User: The target is a DUF2442 domain-containing protein from Ignavibacteria: MPRLVSVKPNDSLKIFLRYEDGVEGHIDLSKTIDRNGFDELRDYSQFSKIYFDEHTDELCWPCGVRMCTNALYRQVSLLSLMNRLKISIDNV

The starting antibody Fv is: VH: QVQLQQSGAEVKKPGSSVKVSCKASGGDFDQTDISWVRQAPGQGLEWMGGIRPFNDLENYAQKFQGRVTITADESTSTAYMELSSLRSEDTAVYYCAQGNFIRGSDIYWGKGTLVTVSS VL: SYVLTQPPSASGTPGQRVAISCSGSNSNFGSGSIHWYQQLPGAAPKLLIYSKNSRPSGVPDRFSGSNSGTSASLAISRLQSEDEADYYCAARDQALFTDVFGGGTKVTVL

Where do they meet?

Expert: Mostly along two target strands and their neighboring residues. VH loops cover Leu4 through Pro9, while both chains approach Ser48 through Glu54. Numbering is sequential along each chain; antibody residues are marked VH or VL, and unmarked residues are the target's. All structures and binding effects here are computed, not measured.

User: What does the first step, VH I102V with VL Y50R, do?

Expert: It is predicted to be harmless but no improvement, so the starting design remains the running best. In CDR-H3, the smaller valine keeps isoleucine's contacts with target Leu4, Val5 and Phe52, adding Ser6 and Val7. The VL framework tyrosine only grazes Glu54, and arginine finds no lasting partner. New polar contacts elsewhere, with Glu54 and Asp57, bring no net gain.

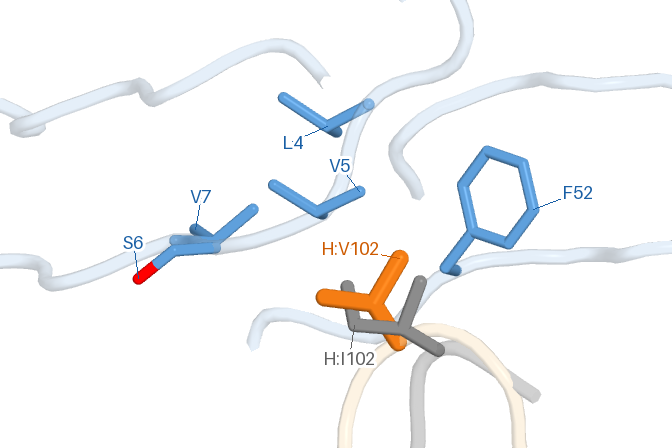
VH I102V, old side chain gray and new orange, beside target Leu4 through Val7 and Phe52 in blue. The close-ups each come from a single predicted structure, whose polar contacts are dashed; the description keeps to bonds found in a majority of the models.

User: What about VH R52P/I102M?

Expert: This pair underperforms in silico. Proline in CDR-H2 cannot supply arginine's hydrogen bond to the target's Ile50 backbone, and methionine brings a longer, more flexible chain to the Leu4 patch. Either could matter, but the variant cannot be placed reliably.

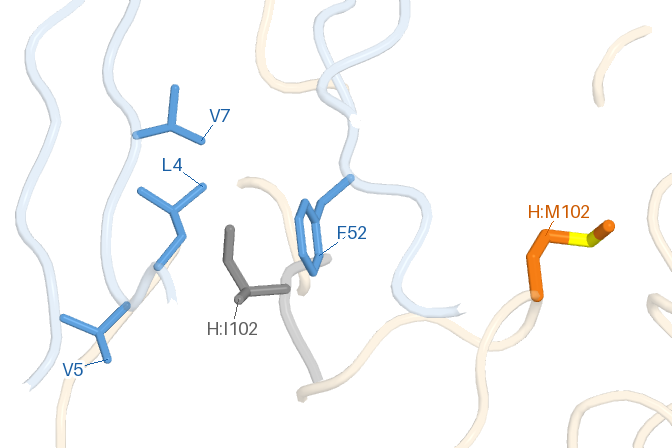
VH I102M, overlaid on the earlier pose, near target Leu4, Val5, Val7 and Phe52.

User: And VH D30L with VL Y50A?

Expert: Binding is predicted to be weaker. Leucine removes the CDR-H1 charge that pairs with target Lys8, while alanine removes the ring beside Glu54. With no dependable pose, the cause stays uncertain.

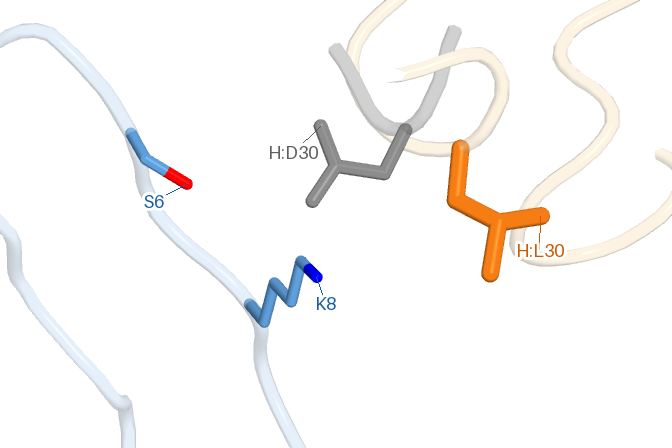
VH D30L near target Ser6 and Lys8.

User: How does VH I102K/R103Y fare?

Expert: It is predicted to be harmful. These CDR-H3 substitutions put a charge at a hydrophobic patch and replace an arginine that brushes target Arg3 and Glu54. Burying lysine could be costly, though the new contacts are unresolved.

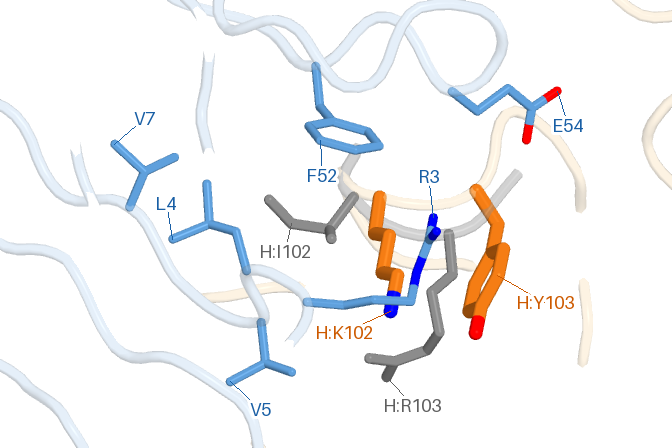
VH I102K/R103Y with target Arg3, Leu4, Val5, Phe52 and Glu54.

User: What happens with VH Q31E/G104W?

Expert: The design underperforms in silico. The CDR-H1 glutamine hydrogen-bonds to target Ser6 and the Val7 backbone, and the CDR-H3 glycine's backbone bonds to Glu54. No trustworthy pose emerges, but glutamate lacks glutamine's side-chain donor, and tryptophan may crowd the loop.

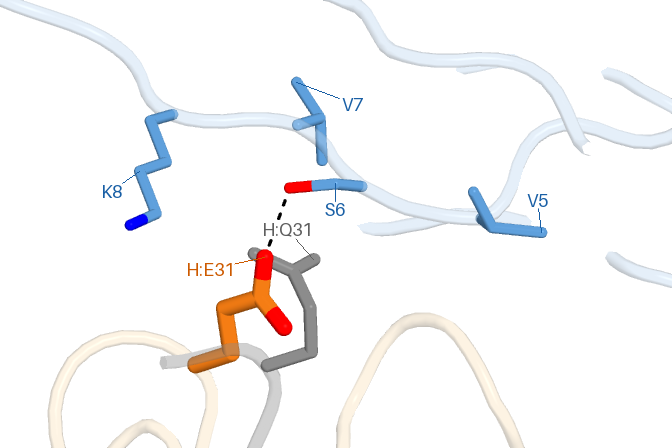
VH Q31E alongside target Val5 through Lys8.

User: And VH D30A/L57I?

Expert: Predicted binding is about unchanged, and neither substitution is kept. In CDR-H2, isoleucine rests against target Lys49 as leucine does. Alanine gives up the Lys8 salt bridge, and VH Phe54 also loses touch with Lys8, suggesting those contacts are dispensable here.

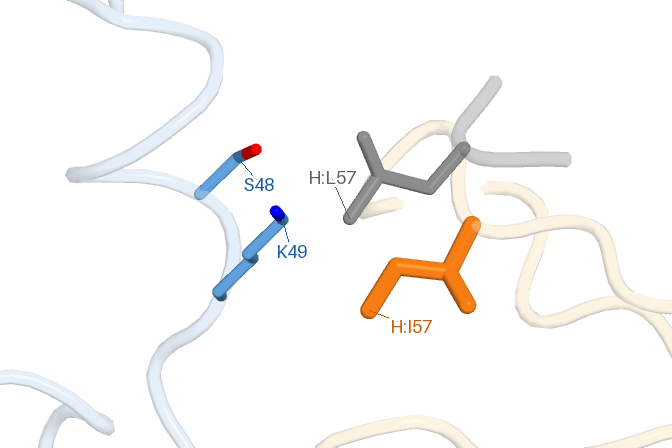
VH L57I beside target Ser48 and Lys49.

User: What does VH F54Y/I102V do?

Expert: It outperforms the start in silico and becomes the running best. The CDR-H2 tyrosine keeps an aromatic ring against target Lys8 and Pro9, and its added hydroxyl suits a new hydrogen bond to the Pro9 backbone. Valine again adds Ser6 and Val7 to its contacts. Elsewhere, VH Arg52 bonds to the Ser48 backbone, and VH Phe101 forms a main-chain hydrogen bond with Phe52. Valine's earlier neutral result hints that tyrosine matters, but neither appears alone.

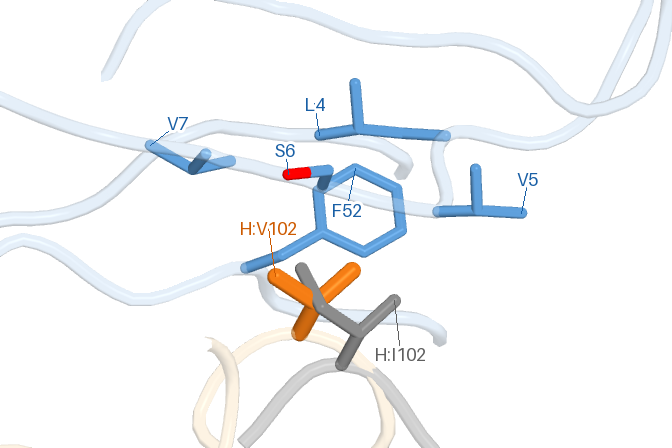
VH I102V against target Leu4 through Val7 and Phe52.

User: From there, what about VH Q31Y/F101V?

Expert: It is predicted to bind much more weakly. Tyrosine replaces the amide that bonds to target Ser6 and Val7, and valine removes the CDR-H3 ring lying against Val7 and Tyr51. Crowding and lost packing are plausible, though the pose is uncertain.

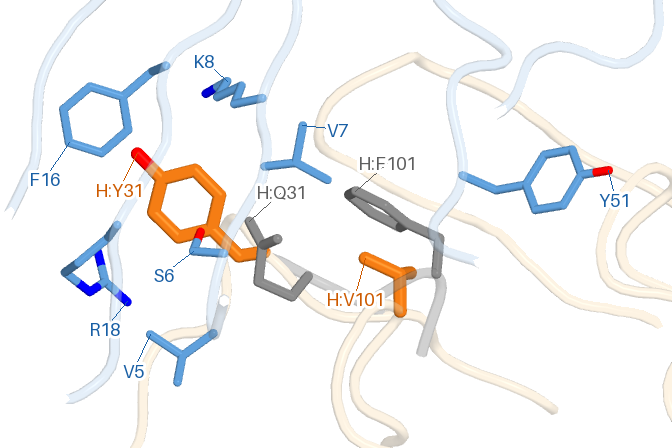
VH Q31Y/F101V near target Val5 through Lys8, Phe16, Arg18 and Tyr51.

User: And VH R52Y/F101P?

Expert: This step underperforms badly in silico. It removes the arginine that bonds to the target's Ser48 and Ile50 backbones. Proline, rigid and lacking an amide hydrogen, may also disrupt main-chain pairing with Phe52. There is no reliable structure to check either idea.

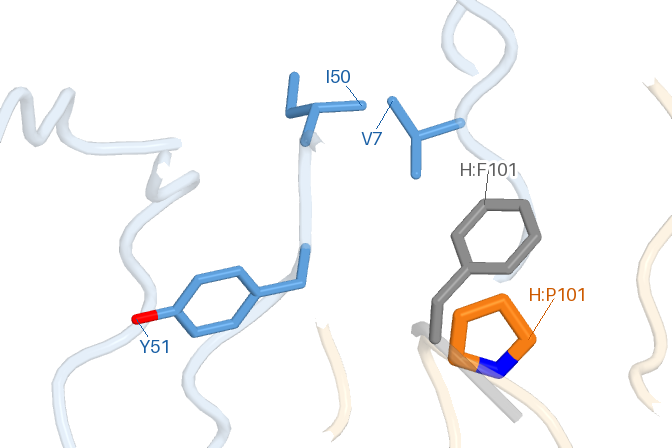
VH F101P near target Val7, Ile50 and Tyr51.

User: How about VH N55H with VL A95S?

Expert: They are predicted to be very harmful. The CDR-H2 asparagine only skims target Pro9, Tyr44 and Ser48, while the CDR-L3 alanine sits against Tyr51 and Pro62. The new arrangement is unclear, and these modest contacts do not explain so large a loss.

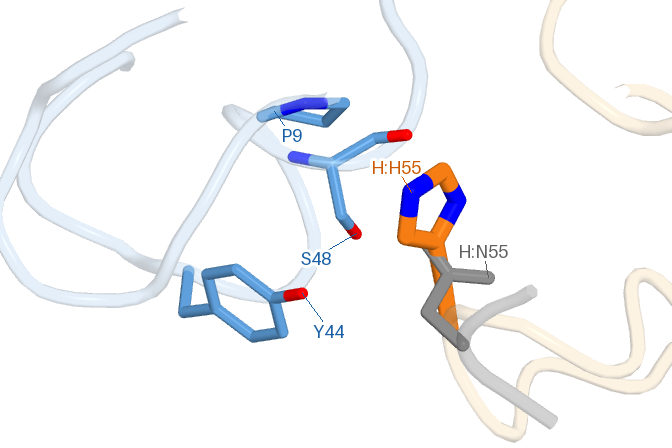
VH N55H near target Pro9, Tyr44 and Ser48.

User: What comes of VH G104S with VL L96V?

Expert: Much weaker binding is predicted. Glycine may permit a backbone shape that reaches target Glu54, and shortening the CDR-L3 leucine could loosen its contact with Lys49. Both are inferences, since no convincing pose forms.

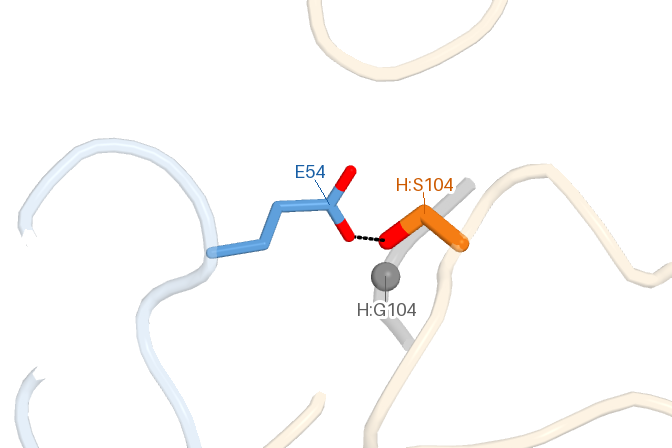
VH G104S beside target Glu54.

User: And VH Y54R/L57F?

Expert: The pair underperforms the running best in silico. Phenylalanine preserves contact with target Lys49, though VL Leu96 loses it. Arginine still touches Pro9, but leaves Lys8 and bonds to the backbone of Val7 instead of Pro9. VH Asp30 also loses its Lys8 salt bridge, so a positive charge may fit poorly beside that lysine.

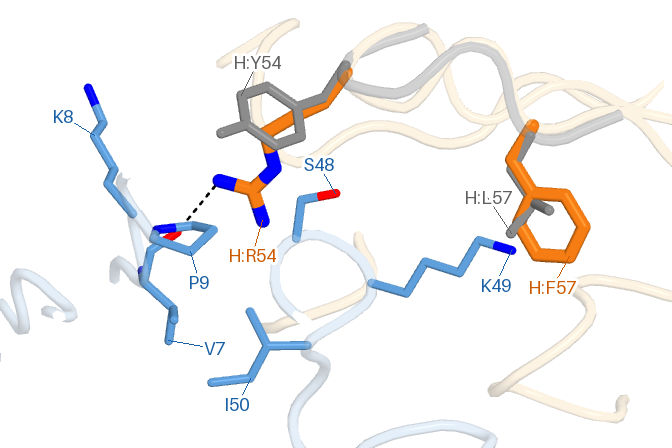
VH Y54R/L57F, with the old binder overlaid on the new pose, near target Val7 through Pro9 and Ser48 through Ile50.

User: What about VH R103G with VL Y50H?

Expert: In silico, it underperforms by a wide margin. The arginine lies against target Arg3 despite their like charges, and the tyrosine lightly touches Glu54 and His55. Glycine may sacrifice packing and slacken the loop, but the variant's placement is unknown.

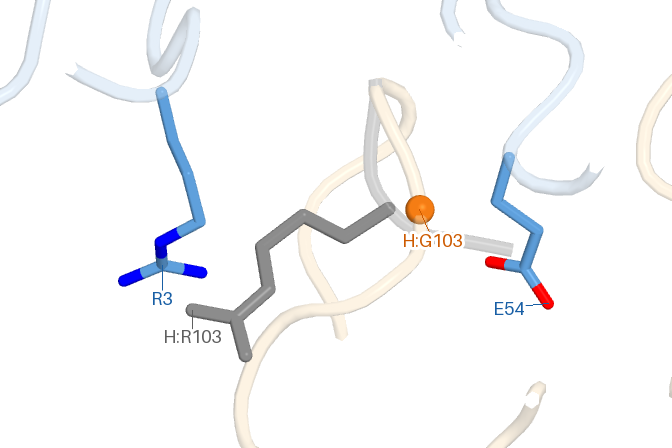
VH R103G near target Arg3 and Glu54.

User: How does VH D30Y/Y54F do?

Expert: It is predicted to bind far more weakly. It removes both the charge facing target Lys8 and the hydroxyl near Pro9, leaving no credible pose. Earlier designs manage without either, so the new tyrosine's bulk may contribute.

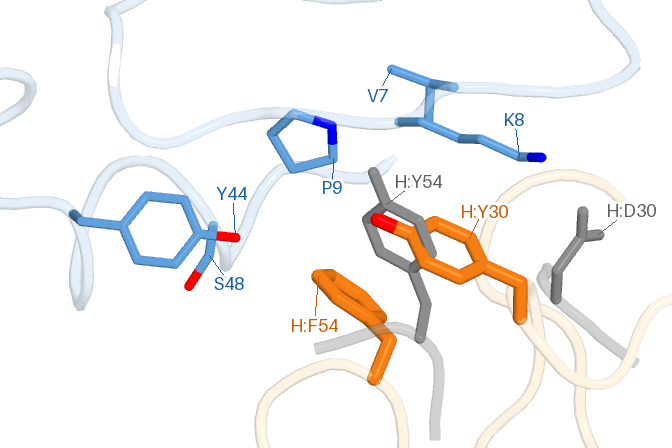
VH D30Y/Y54F with target Val7 through Pro9, Tyr44 and Ser48.

User: And VH R103L/G104R?

Expert: This is predicted to be strongly harmful. Leucine replaces the arginine against target Arg3, and a long, charged residue replaces the glycine bonded to Glu54. The new contacts cannot be assigned, but the loop may have little room for that bulk.

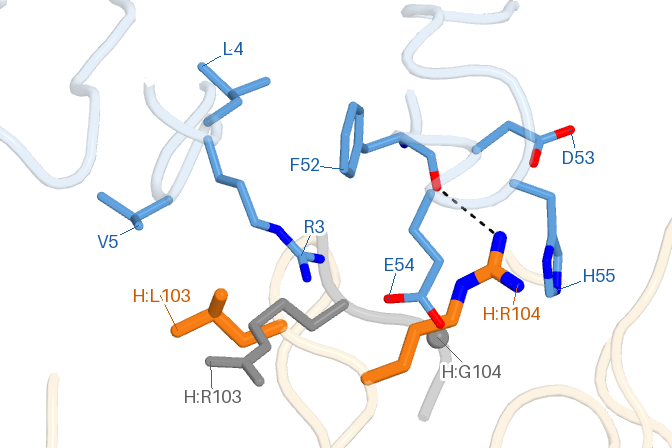
VH R103L/G104R near target Arg3 through Val5 and Phe52 through His55.

User: What does VH Q31E with VL S54K give?

Expert: Weaker predicted binding. Glutamate keeps the bond to target Ser6 and gains a salt bridge with Arg18, but loses the Val7 backbone bond. In CDR-L2, lysine trades serine's bond to His55 for one to the Glu54 backbone and approaches positively charged Arg3. That repulsion and losses elsewhere, including VH Phe101's contact with Tyr51, may outweigh the gains.

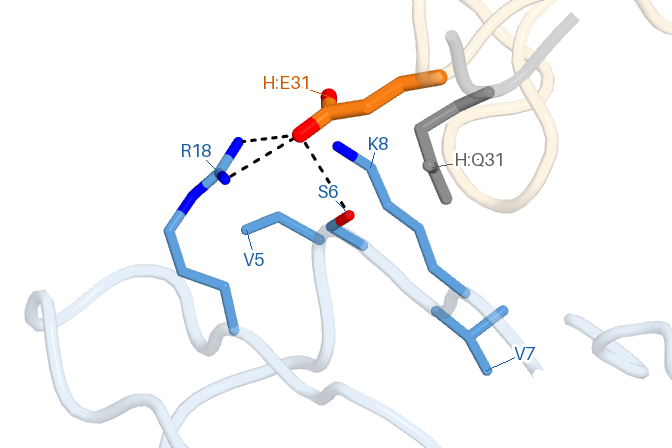
VH Q31E beside target Val5 through Lys8 and Arg18.

User: How about VH F101E with VL L96R?

Expert: The design underperforms severely in silico. An acid replaces the ring against target Val7 and Tyr51, and a positive charge replaces the leucine against Lys49. Charge burial and repulsion are possible causes, with no settled pose to confirm them.

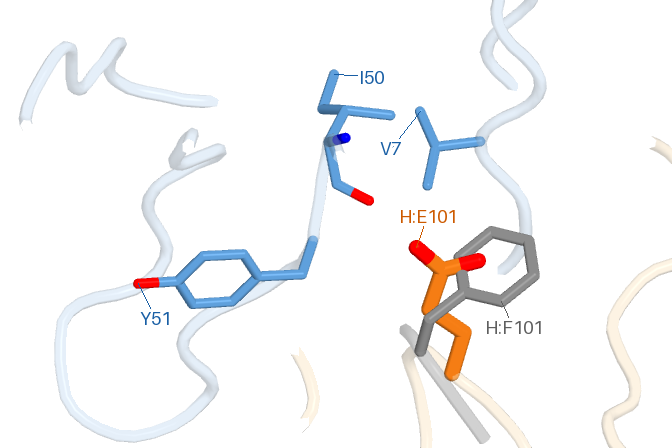
VH F101E near target Val7, Ile50 and Tyr51.

User: And VH F101N with VL S33F?

Expert: It is predicted to bind much more tightly and becomes the running best. Asparagine keeps the contact with target Tyr51 and the main-chain bond with Phe52, adding hydrogen bonds to the Val7 and Ile50 backbones. Its small, neutral amide can both donate and accept, which may suit these backbone groups better than phenylalanine, valine, proline or glutamate does.

In CDR-L1, phenylalanine lies against target Glu54 and His55, where serine has no stable contact. The pose shifts, bringing VL Ser31 against Tyr51 and Asp53, while VH Gln31 trades its Ser6 packing and Val7 bond for contact with Lys8. The gain cannot be assigned to either substitution alone.

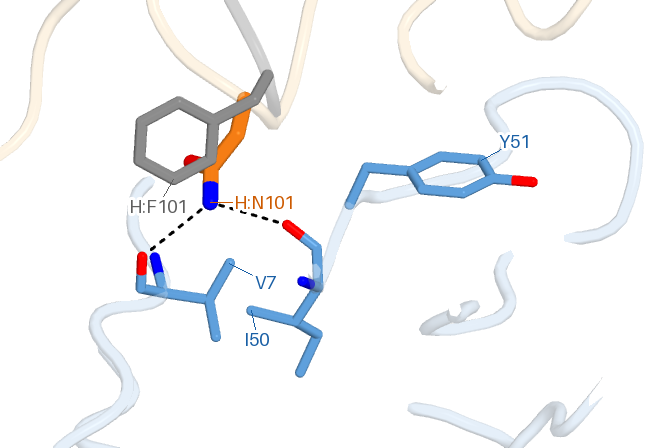
VH F101N near target Val7, Ile50 and Tyr51.

User: Which design is best overall?

Expert: The one carrying VH F54Y/F101N/I102V and VL S33F, which far outperforms the start in silico, with a moderately confident interface.

Its sequence is: VH: QVQLQQSGAEVKKPGSSVKVSCKASGGDFDQTDISWVRQAPGQGLEWMGGIRPYNDLENYAQKFQGRVTITADESTSTAYMELSSLRSEDTAVYYCAQGNNVRGSDIYWGKGTLVTVSS VL: SYVLTQPPSASGTPGQRVAISCSGSNSNFGSGFIHWYQQLPGAAPKLLIYSKNSRPSGVPDRFSGSNSGTSASLAISRLQSEDEADYYCAARDQALFTDVFGGGTKVTVL

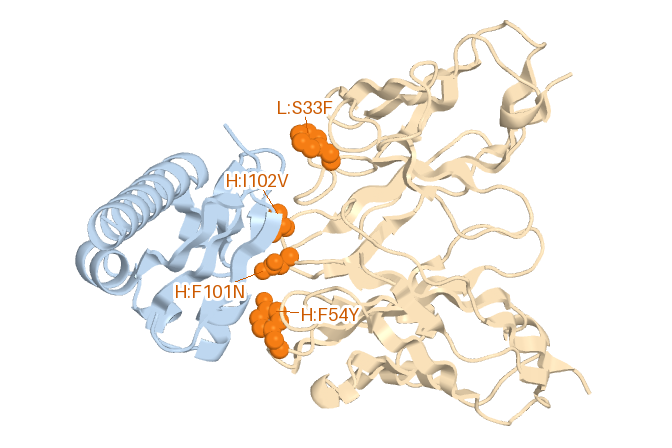
The final complex, with the target pale blue, the binder pale orange and side chains that differ from the start as orange spheres.

User: What does this target want from a binder?

Expert: The predictions favor a CDR-H3 that combines backbone hydrogen bonds with compact packing: a small amide at VH 101 for target Val7 and Ile50, a branched hydrophobic residue at VH 102 against Leu4, Val5 and Phe52, and arginine and glycine retained at VH 103 and 104. Aromatic rings flank it, with VH Tyr54 on Pro9 and VL Phe33 on Glu54 and His55, while VL Ser31, VL Gln94 and VL Ala95 gather around Tyr51.

The predictions also favor keeping VH Gln31, VH Arg52 and VH Asn55, and avoiding charge at VH 54, 101 and 102 and bulk at VH 30 and 104. Because every step pairs two substitutions, these preferences for individual positions remain inferences.